Q: The target is the RNA-binding protein KhpA from Bacilli: MTSTEIDTLIRLIVQPIVIHPESIDIQVEKTQNFEQYTLNVHSDDVGRVIGRNGHVAAAIRTIVHSTINDKSRKVRLLINDHRNHETPAQ

The starting design is an 88-residue minibinder: SEDEELPLEVVDNLFEALIDFVEDLEEEAKEGGLEDLEKLFKAAKKEYTKYRNEFKKKGKMTLKEFKKLNKEVHKKYIRPYLEYKLNQ

Here is the predicted structure of the unmutated complex.
Amino acid sequence: MTSTEIDTLIRLIVQPIVIHPESIDIQVEKTQNFEQYTLNVHSDDVGRVIGRNGHVAAAIRTIVHSTINDKSRKVRLLINDHRNHETPAQ
Amino acid sequence: SEDEELPLEVVDNLFEALIDFVEDLEEEAKEGGLEDLEKLFKAAKKEYTKYRNEFKKKGKMTLKEFKKLNKEVHKKYIRPYLEYKLNQ
């Protein structure tokens, strides 16, 4: 599957569970040996995307990993948890 | 494209993830004594399970089809809850 298709799959899970779907951002970092997807969501939505005991985050990772049908590709998902920062000047 | 069939394993994993998500919400509502929300999430789980079973019978699903069913479940069951939380 392409990186665009993986982006779409991540969005399929995340979009219905967030209050701020317009803030969903997925950044892709490709190296020769792996692709890293960094998922950013609104700070009000981070807890829902992670879920109780990390269950939702684990499910998203499972889907991303199941798209690997190429023996040379490794895919990682990072969910950015920025809730711990003070209120930023925005 | 959205008309392309999704790999079958991916579709099953998508349904499993969404069912797990609404089960987490159901459990949270049950622990909080929020009976109306618990019933809402039970219904969402039932709908996702129905669609998963329909997928298993049909043996295929496109991205467009999955987006449509997910949007319908979200609009009916999940969005009202999220909007309520936003207004707390």

Where do they meet?

A: Structures and outcomes here all come from prediction, and nothing is measured in a lab. On binder helix 1, Val10, Leu14 and Phe21 cover a hydrophobic patch formed by target Leu9, Leu12, Ile13, Ile17, Val56 and Ile63. Binder Asp20 and Asp24 hydrogen-bond to target His55, and binder Glu31 forms a salt bridge with target Arg52. Binder helix 3 runs past target Leu12 and along the target loop from Pro16 to Ile19.

Q: What does the binder substitution Leu18→Phe do?

A: It is predicted to improve binding, so this mutant becomes the incumbent, the best design so far and the base for further changes. Leu18, on helix 1, has no consistent contact, whereas Phe reaches target Ile13 and Pro16. The larger ring probably fills nonpolar space that leucine leaves open.

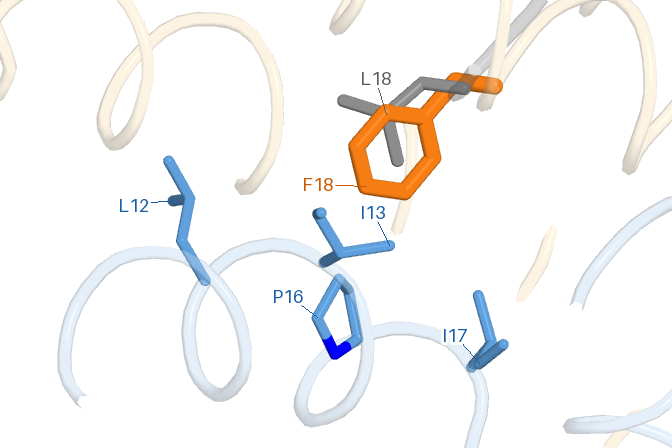
Leu18→Phe, with the old side chain gray, the new one orange, and target Leu12, Ile13, Pro16 and Ile17 blue. Only one of the repeated predictions is pictured each time, with dashes for its possible hydrogen bonds; some don't hold up in repeat predictions, and the text doesn't count them.

Q: And His74→Tyr?

A: It scores far below the incumbent and is dropped. His74, on helix 3, rests against target Pro16 and hydrogen-bonds to its backbone. The mutant cannot be placed reliably on the target, so the cause is unclear.

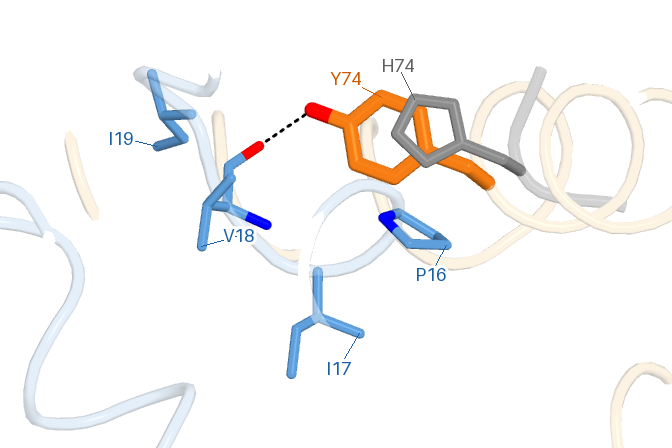
His74→Tyr beside target Pro16, Ile17, Val18 and Ile19.

Q: What about Glu31→Arg + Asn70→Asp + His74→Asn?

A: The combination is predicted to impair binding and is discarded. Beforehand, Glu31 pairs with target Arg52, Asn70 grazes target Leu12 and Pro16, and His74 bonds to that proline's backbone. The mutant's placement is uncertain. Arginine facing arginine could be repulsive, but no single substitution can be blamed.

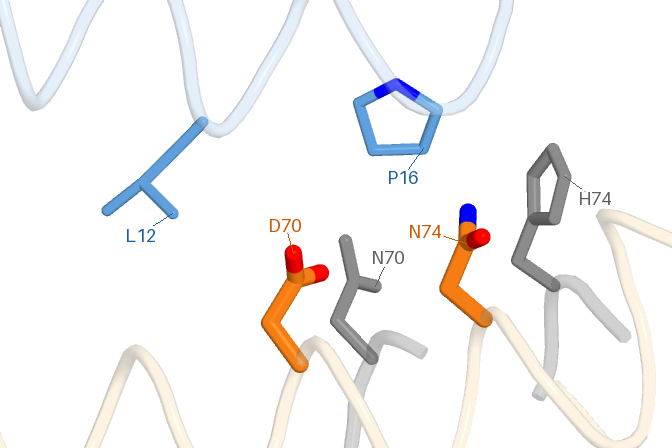
His74→Asn and Asn70→Asp with target Leu12 and Pro16.

Q: How does Leu86→Arg fare?

A: It scores above the incumbent and replaces it. Near the end of helix 3, leucine simply leans on target Ile19. Arginine keeps that contact, hydrogen-bonds to the same residue's backbone and forms a salt bridge with target Glu22. A long nonpolar stem with a charged tip seems well suited to this edge of the site.

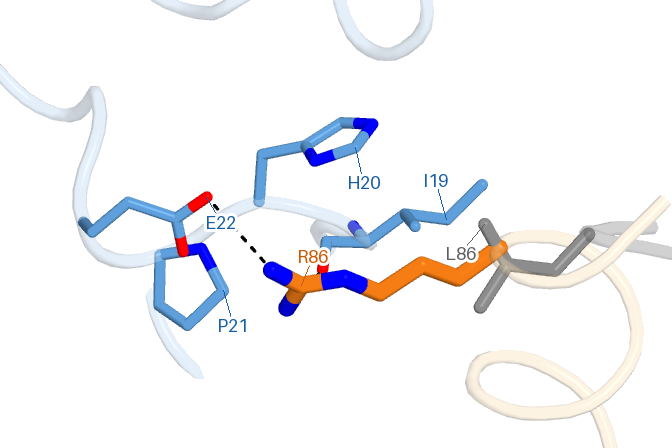
Leu86→Arg near target Ile19, His20, Pro21 and Glu22.

Q: Does Glu31→Asp change anything?

A: It scores about level with the incumbent, so Glu31 stays. The shorter acid loses the salt bridge to target Arg52, which suggests that this pairing contributes little.

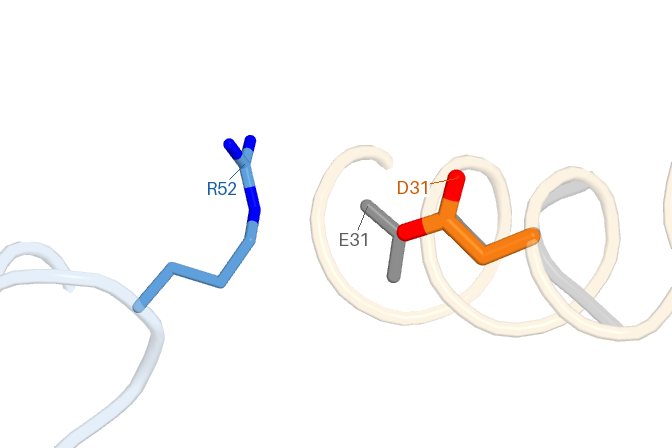
Glu31→Asp and target Arg52.

Q: What happens with Arg86→Asn?

A: This is predicted to destabilize the complex, and Arg86 remains. Asparagine only brushes target Ile19, giving up the backbone hydrogen bond and the salt bridge to target Glu22. As with leucine, the missing features appear to be reach and positive charge.

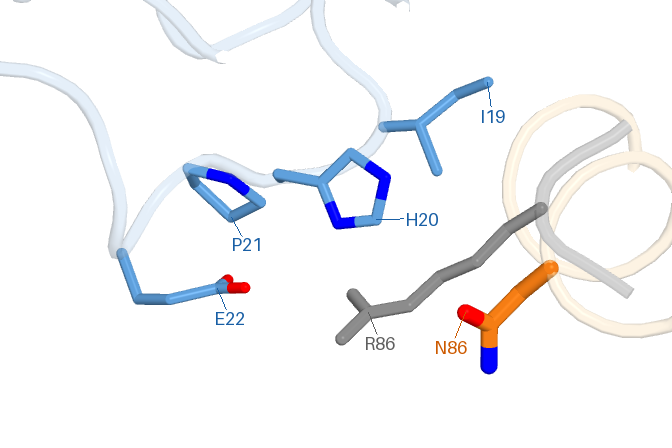
Arg86→Asn near target Ile19, His20, Pro21 and Glu22.

Q: And His74→Tyr, now with Arg86 present?

A: Predicted binding is about unchanged, and the incumbent stands. Tyrosine lies against target Gln15 and Pro16 without histidine's hydrogen bond, and the binder shifts. Binder Val10 and Leu14 gain contact with target Ala59, while binder Phe18 leaves target Ile13 and binder Asp24 loses its bond to the backbone of target Arg52. The same substitution scores far below the incumbent in the Leu86 background, so its effect may depend on context.

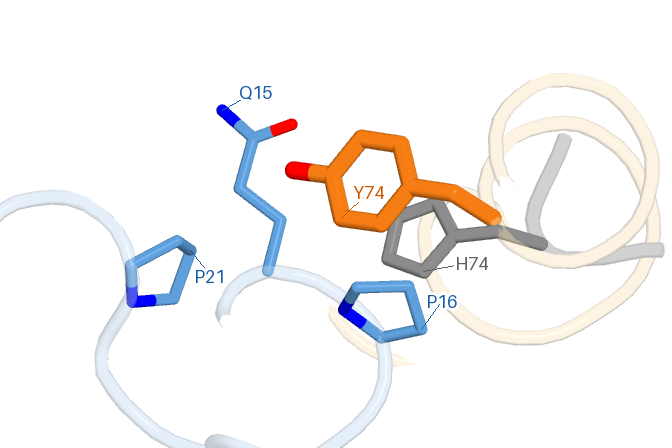
His74→Tyr with target Gln15, Pro16 and Pro21, the old binder overlaid on the new pose.

Q: What about His74→Ser?

A: Serine is predicted to stabilize the complex and is carried forward. It only skims target Pro16 and lacks the backbone hydrogen bond, so that bond appears dispensable. The contacts do not explain the gain.

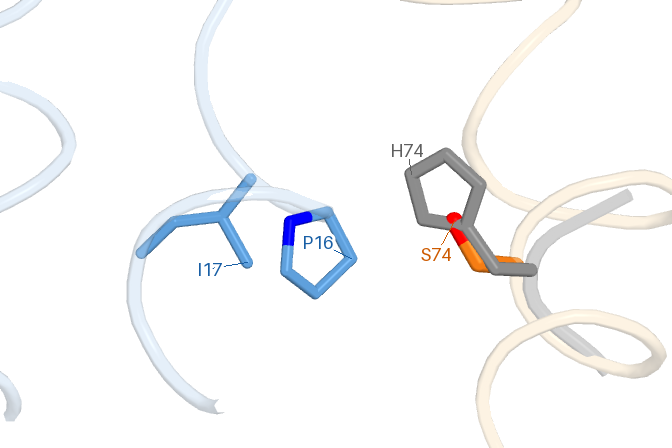
His74→Ser beside target Pro16 and Ile17.

Q: How about Met61→Ile?

A: The mutant scores below the incumbent and is set aside. Neither side chain at this binder loop position holds a contact with the target, but nearby binder Leu63 loses touch with target Leu12. The branched residue may alter how the loop leads into helix 3.

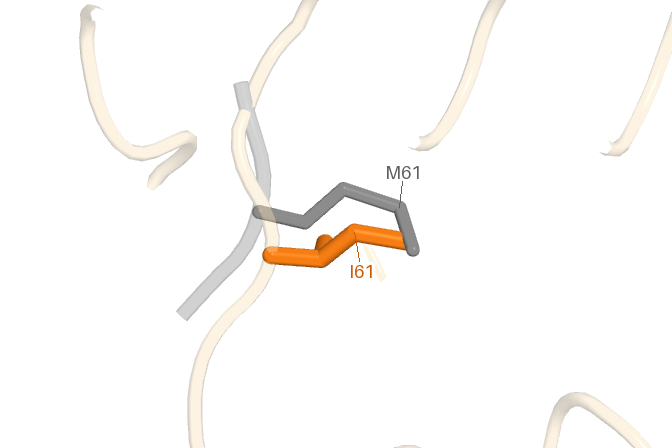
Met61→Ile, with no target residue close enough to draw.

Q: What does Asp24→Asn do?

A: It is predicted to impair binding, so Asp24 stays. Aspartate sits against target Arg52 and His55, hydrogen-bonding to the histidine and to the arginine's backbone. Asparagine loses these bonds and makes only glancing contact. Elsewhere, binder Leu14 gains target Leu12 and binder Phe18 loses target Ile17. Since the two side chains are similar in size, the carboxylate is probably what suits this basic stretch.

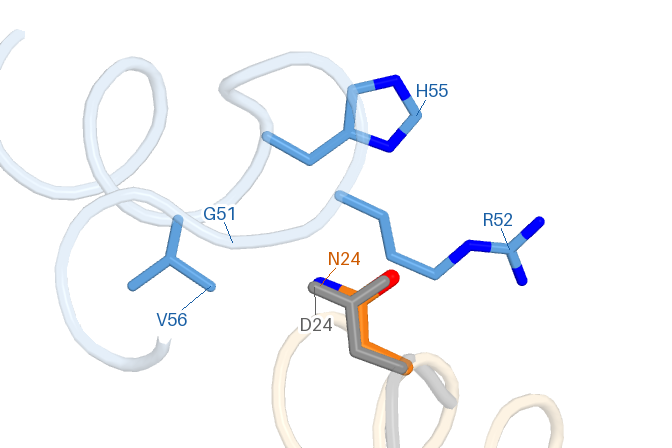
Asp24→Asn among target Gly51, Arg52, His55 and Val56.

Q: And Asn13→Ala?

A: It scores about the same and is not adopted. On helix 1, asparagine hardly meets target Thr62, Ile63 and Ser66, while alanine settles against the first two. Binder Leu14, Ala17 and Asp20 gain contacts, but binder Val10 and Leu63 lose some, so the changes may cancel.

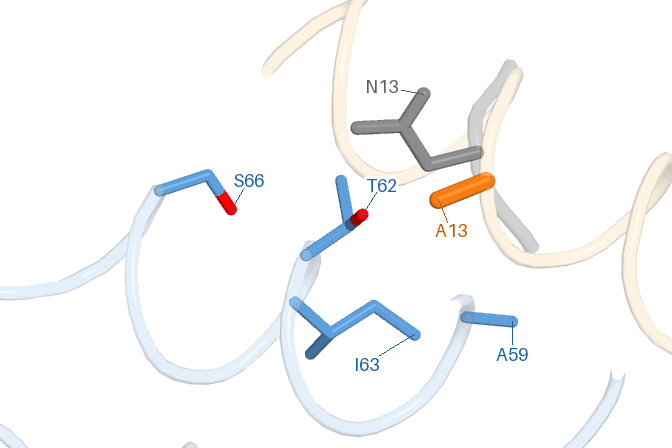
Asn13→Ala facing target Ala59, Thr62, Ile63 and Ser66.

Q: What comes of Asp12→Glu?

A: It is predicted to destabilize the complex and is rejected. Neither acid at this helix 1 position engages the target consistently, so the contacts offer no explanation.

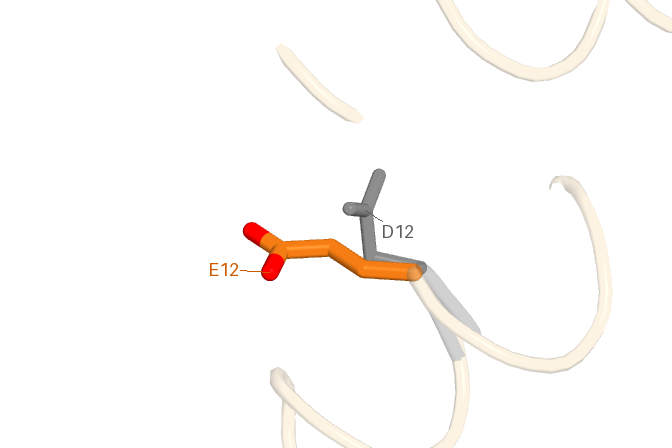
Asp12→Glu, with no target residue within drawing range.

Q: What about Ser1→Asp + Glu27→Met + Leu82→Val?

A: Together they score below the incumbent, which stays. Position 1 still grazes target Glu5, and position 27 still lies against target Arg52. On helix 3, however, Leu82 touches target Ile17, Val18, Ile19 and Arg48, whereas valine keeps only the isoleucines. Binder Phe18 and Leu63 also lose contacts, although binder Arg79 gains target Pro16. Valine's shorter reach is a plausible cause, but it is not tested alone.

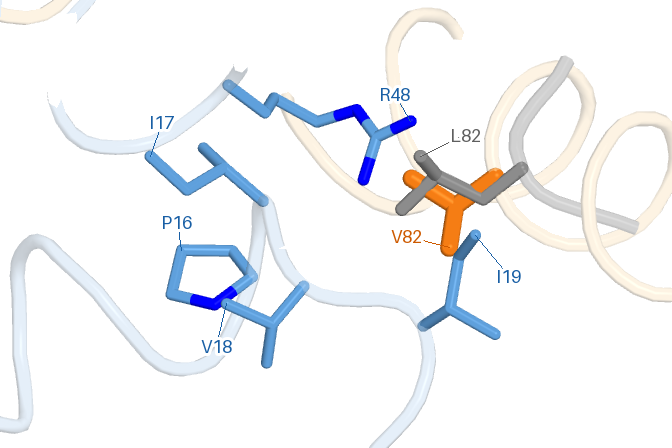
Leu82→Val with target Pro16, Ile17, Val18, Ile19 and Arg48.

Q: How does Asp24→His compare?

A: It is predicted to impair binding greatly, and Asp24 is retained. Histidine keeps none of aspartate's hold on target Arg52 and His55, and binder Val10, Glu27 and Leu63 lose contacts too. Like asparagine it lacks the negative charge, and its ring may also fit poorly here.

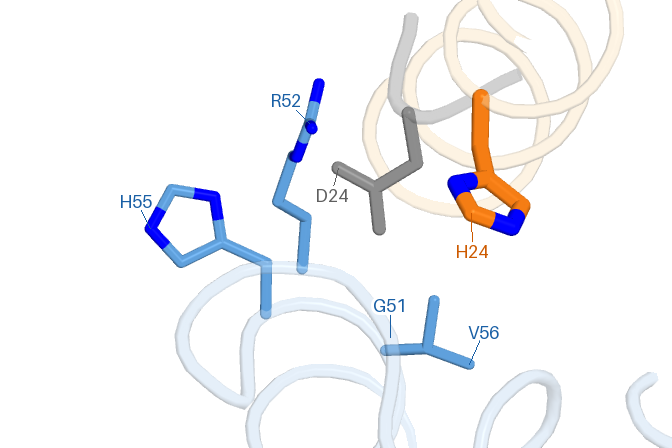
Asp24→His among target Gly51, Arg52, His55 and Val56.

Q: And Glu9→Leu + Asn13→Ala + Leu25→Met?

A: This helix 1 mutant scores above the incumbent, and all three substitutions are kept. Met25 reaches target Arg48, where leucine has no lasting contact. Ala13 again fits against target Thr62 and Ile63, while Leu9 touches target Ser66 less than glutamate does. The surrounding contacts shift much as they do with Ala13 alone. Because that single mutant is neutral, the gain probably involves Met25, Leu9 or the combination.

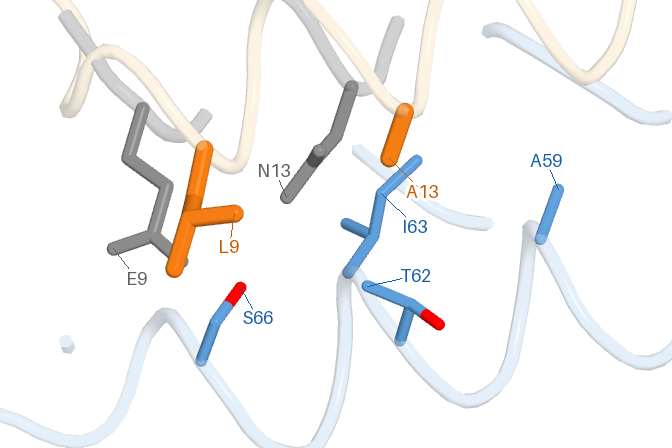
Asn13→Ala and Glu9→Leu facing target Ala59, Thr62, Ile63 and Ser66.

Q: What happens with Ala17→Ser + Asp24→Trp + Glu31→Val?

A: The set is predicted to destabilize the complex and is dropped. Serine loosens alanine's contact with target Ile13. Tryptophan spreads over target Gly47, Arg48, Gly51 and Arg52 but lacks aspartate's backbone hydrogen bond, and binder Met25 and Glu27 lose their contacts. Valine gives up the salt bridge to target Arg52, though binder Asp20 forms one instead. The result fits a preference for Asp24 without isolating it.

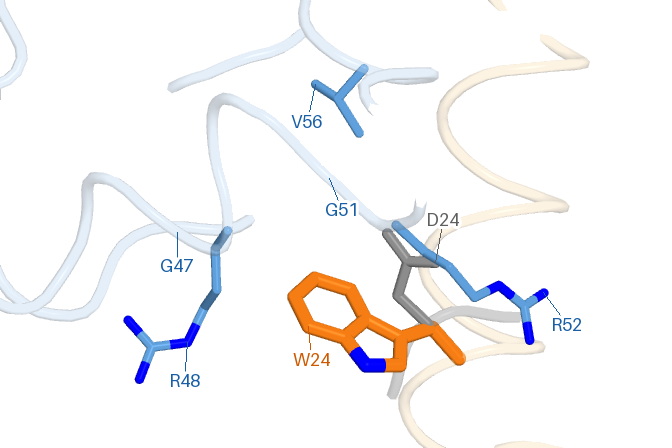
Asp24→Trp with target Gly47, Arg48, Gly51, Arg52 and Val56.

Q: What does Phe66→Met do?

A: It scores far below the incumbent, so Phe66 stays on helix 3. Both side chains contact target Leu12, and binder Asn70 even gains a hydrogen bond to that residue's backbone. Yet binder Phe18 loses target Pro16 and Ile17, and binder Asp24 loses target Gly51. The rigid ring may brace the binder's helices in a way flexible methionine cannot.

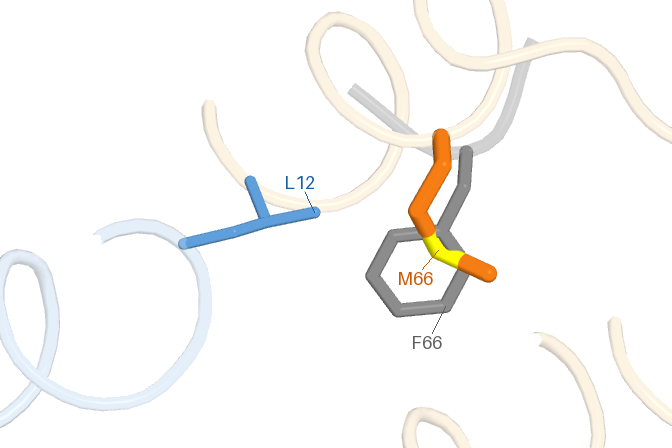
Phe66→Met beside target Leu12.

Q: How about Tyr84→Glu?

A: Predicted binding is essentially the same, and Tyr84 remains. Neither residue at this helix 3 position makes regular contact with the target, which may be why such different chemistry is tolerated.

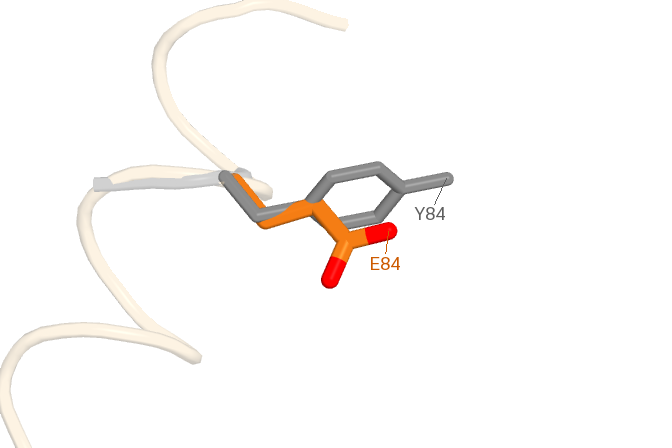
Tyr84→Glu, with no target residue near enough to show.

Q: And Asp20→Ala?

A: Alanine is predicted to improve binding and is kept. Both residues lie against target His55, and the starting design's hydrogen bond from Asp20 is already absent in the incumbent. Alanine favors helices and may avoid the cost of partly burying a charge, though the contacts alone do not show why it helps.

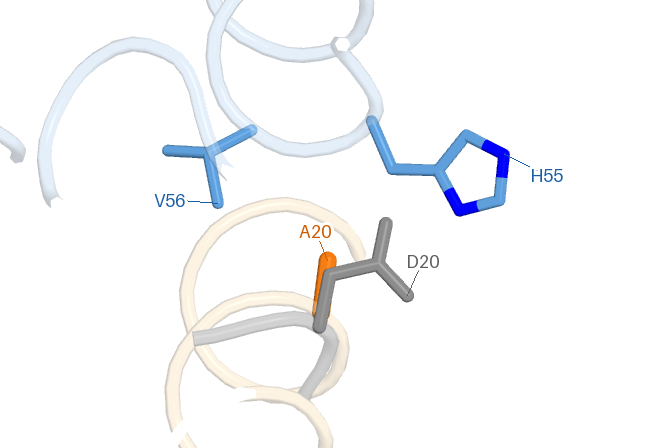
Asp20→Ala beside target His55 and Val56.

Q: Which design is best overall?

A: The one carrying Glu9→Leu + Asn13→Ala + Leu18→Phe + Asp20→Ala + Leu25→Met + His74→Ser + Leu86→Arg. It scores far above the start, and its interface is predicted with confidence.

Its sequence is: SEDEELPLLVVDALFEAFIAFVEDMEEEAKEGGLEDLEKLFKAAKKEYTKYRNEFKKKGKMTLKEFKKLNKEVSKKYIRPYLEYKRNQ

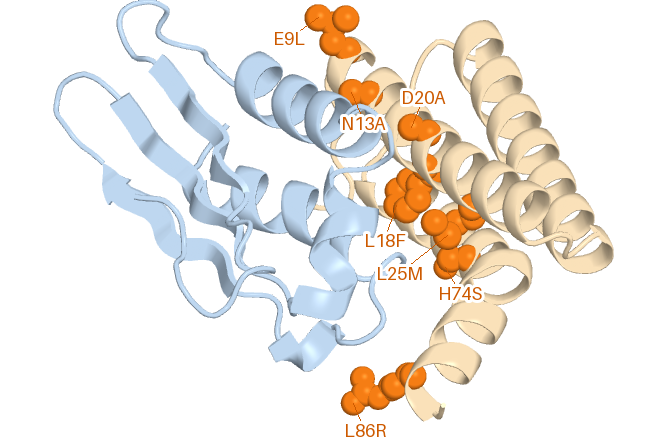
The final complex, with the target pale blue, the binder pale orange and side chains that differ from the start as orange spheres.

Q: What does this target want from a binder?

A: The predictions favor nonpolar cover for target Leu12, Ile13, Pro16, Ile17 and Ile63, supplied by binder Leu14, Phe18, Phe21 and Phe66. Single substitutions support aromatic rings at 18 and 66. Along the target loop, they favor binder Arg86, which reaches both the backbone of target Ile19 and the charge of target Glu22. Binder Leu82 probably helps there too, and binder Arg79 hydrogen-bonds to the backbone of target Gln15, Pro16 and Val18.

Opposite target Arg52, the preferred residue is aspartate at binder position 24, while the salt bridge from binder Glu31 seems optional. Small side chains are favored at binder positions 20 and 74. Binder Leu9, Ala13 and Met25 show a benefit only as a group.

The predictions argue against replacing binder Asp24, putting methionine at 66 or shortening Arg86, and less certainly against valine at 82. Positions off the interface need care too, since Met61→Ile and Asp12→Glu are both predicted to impair binding.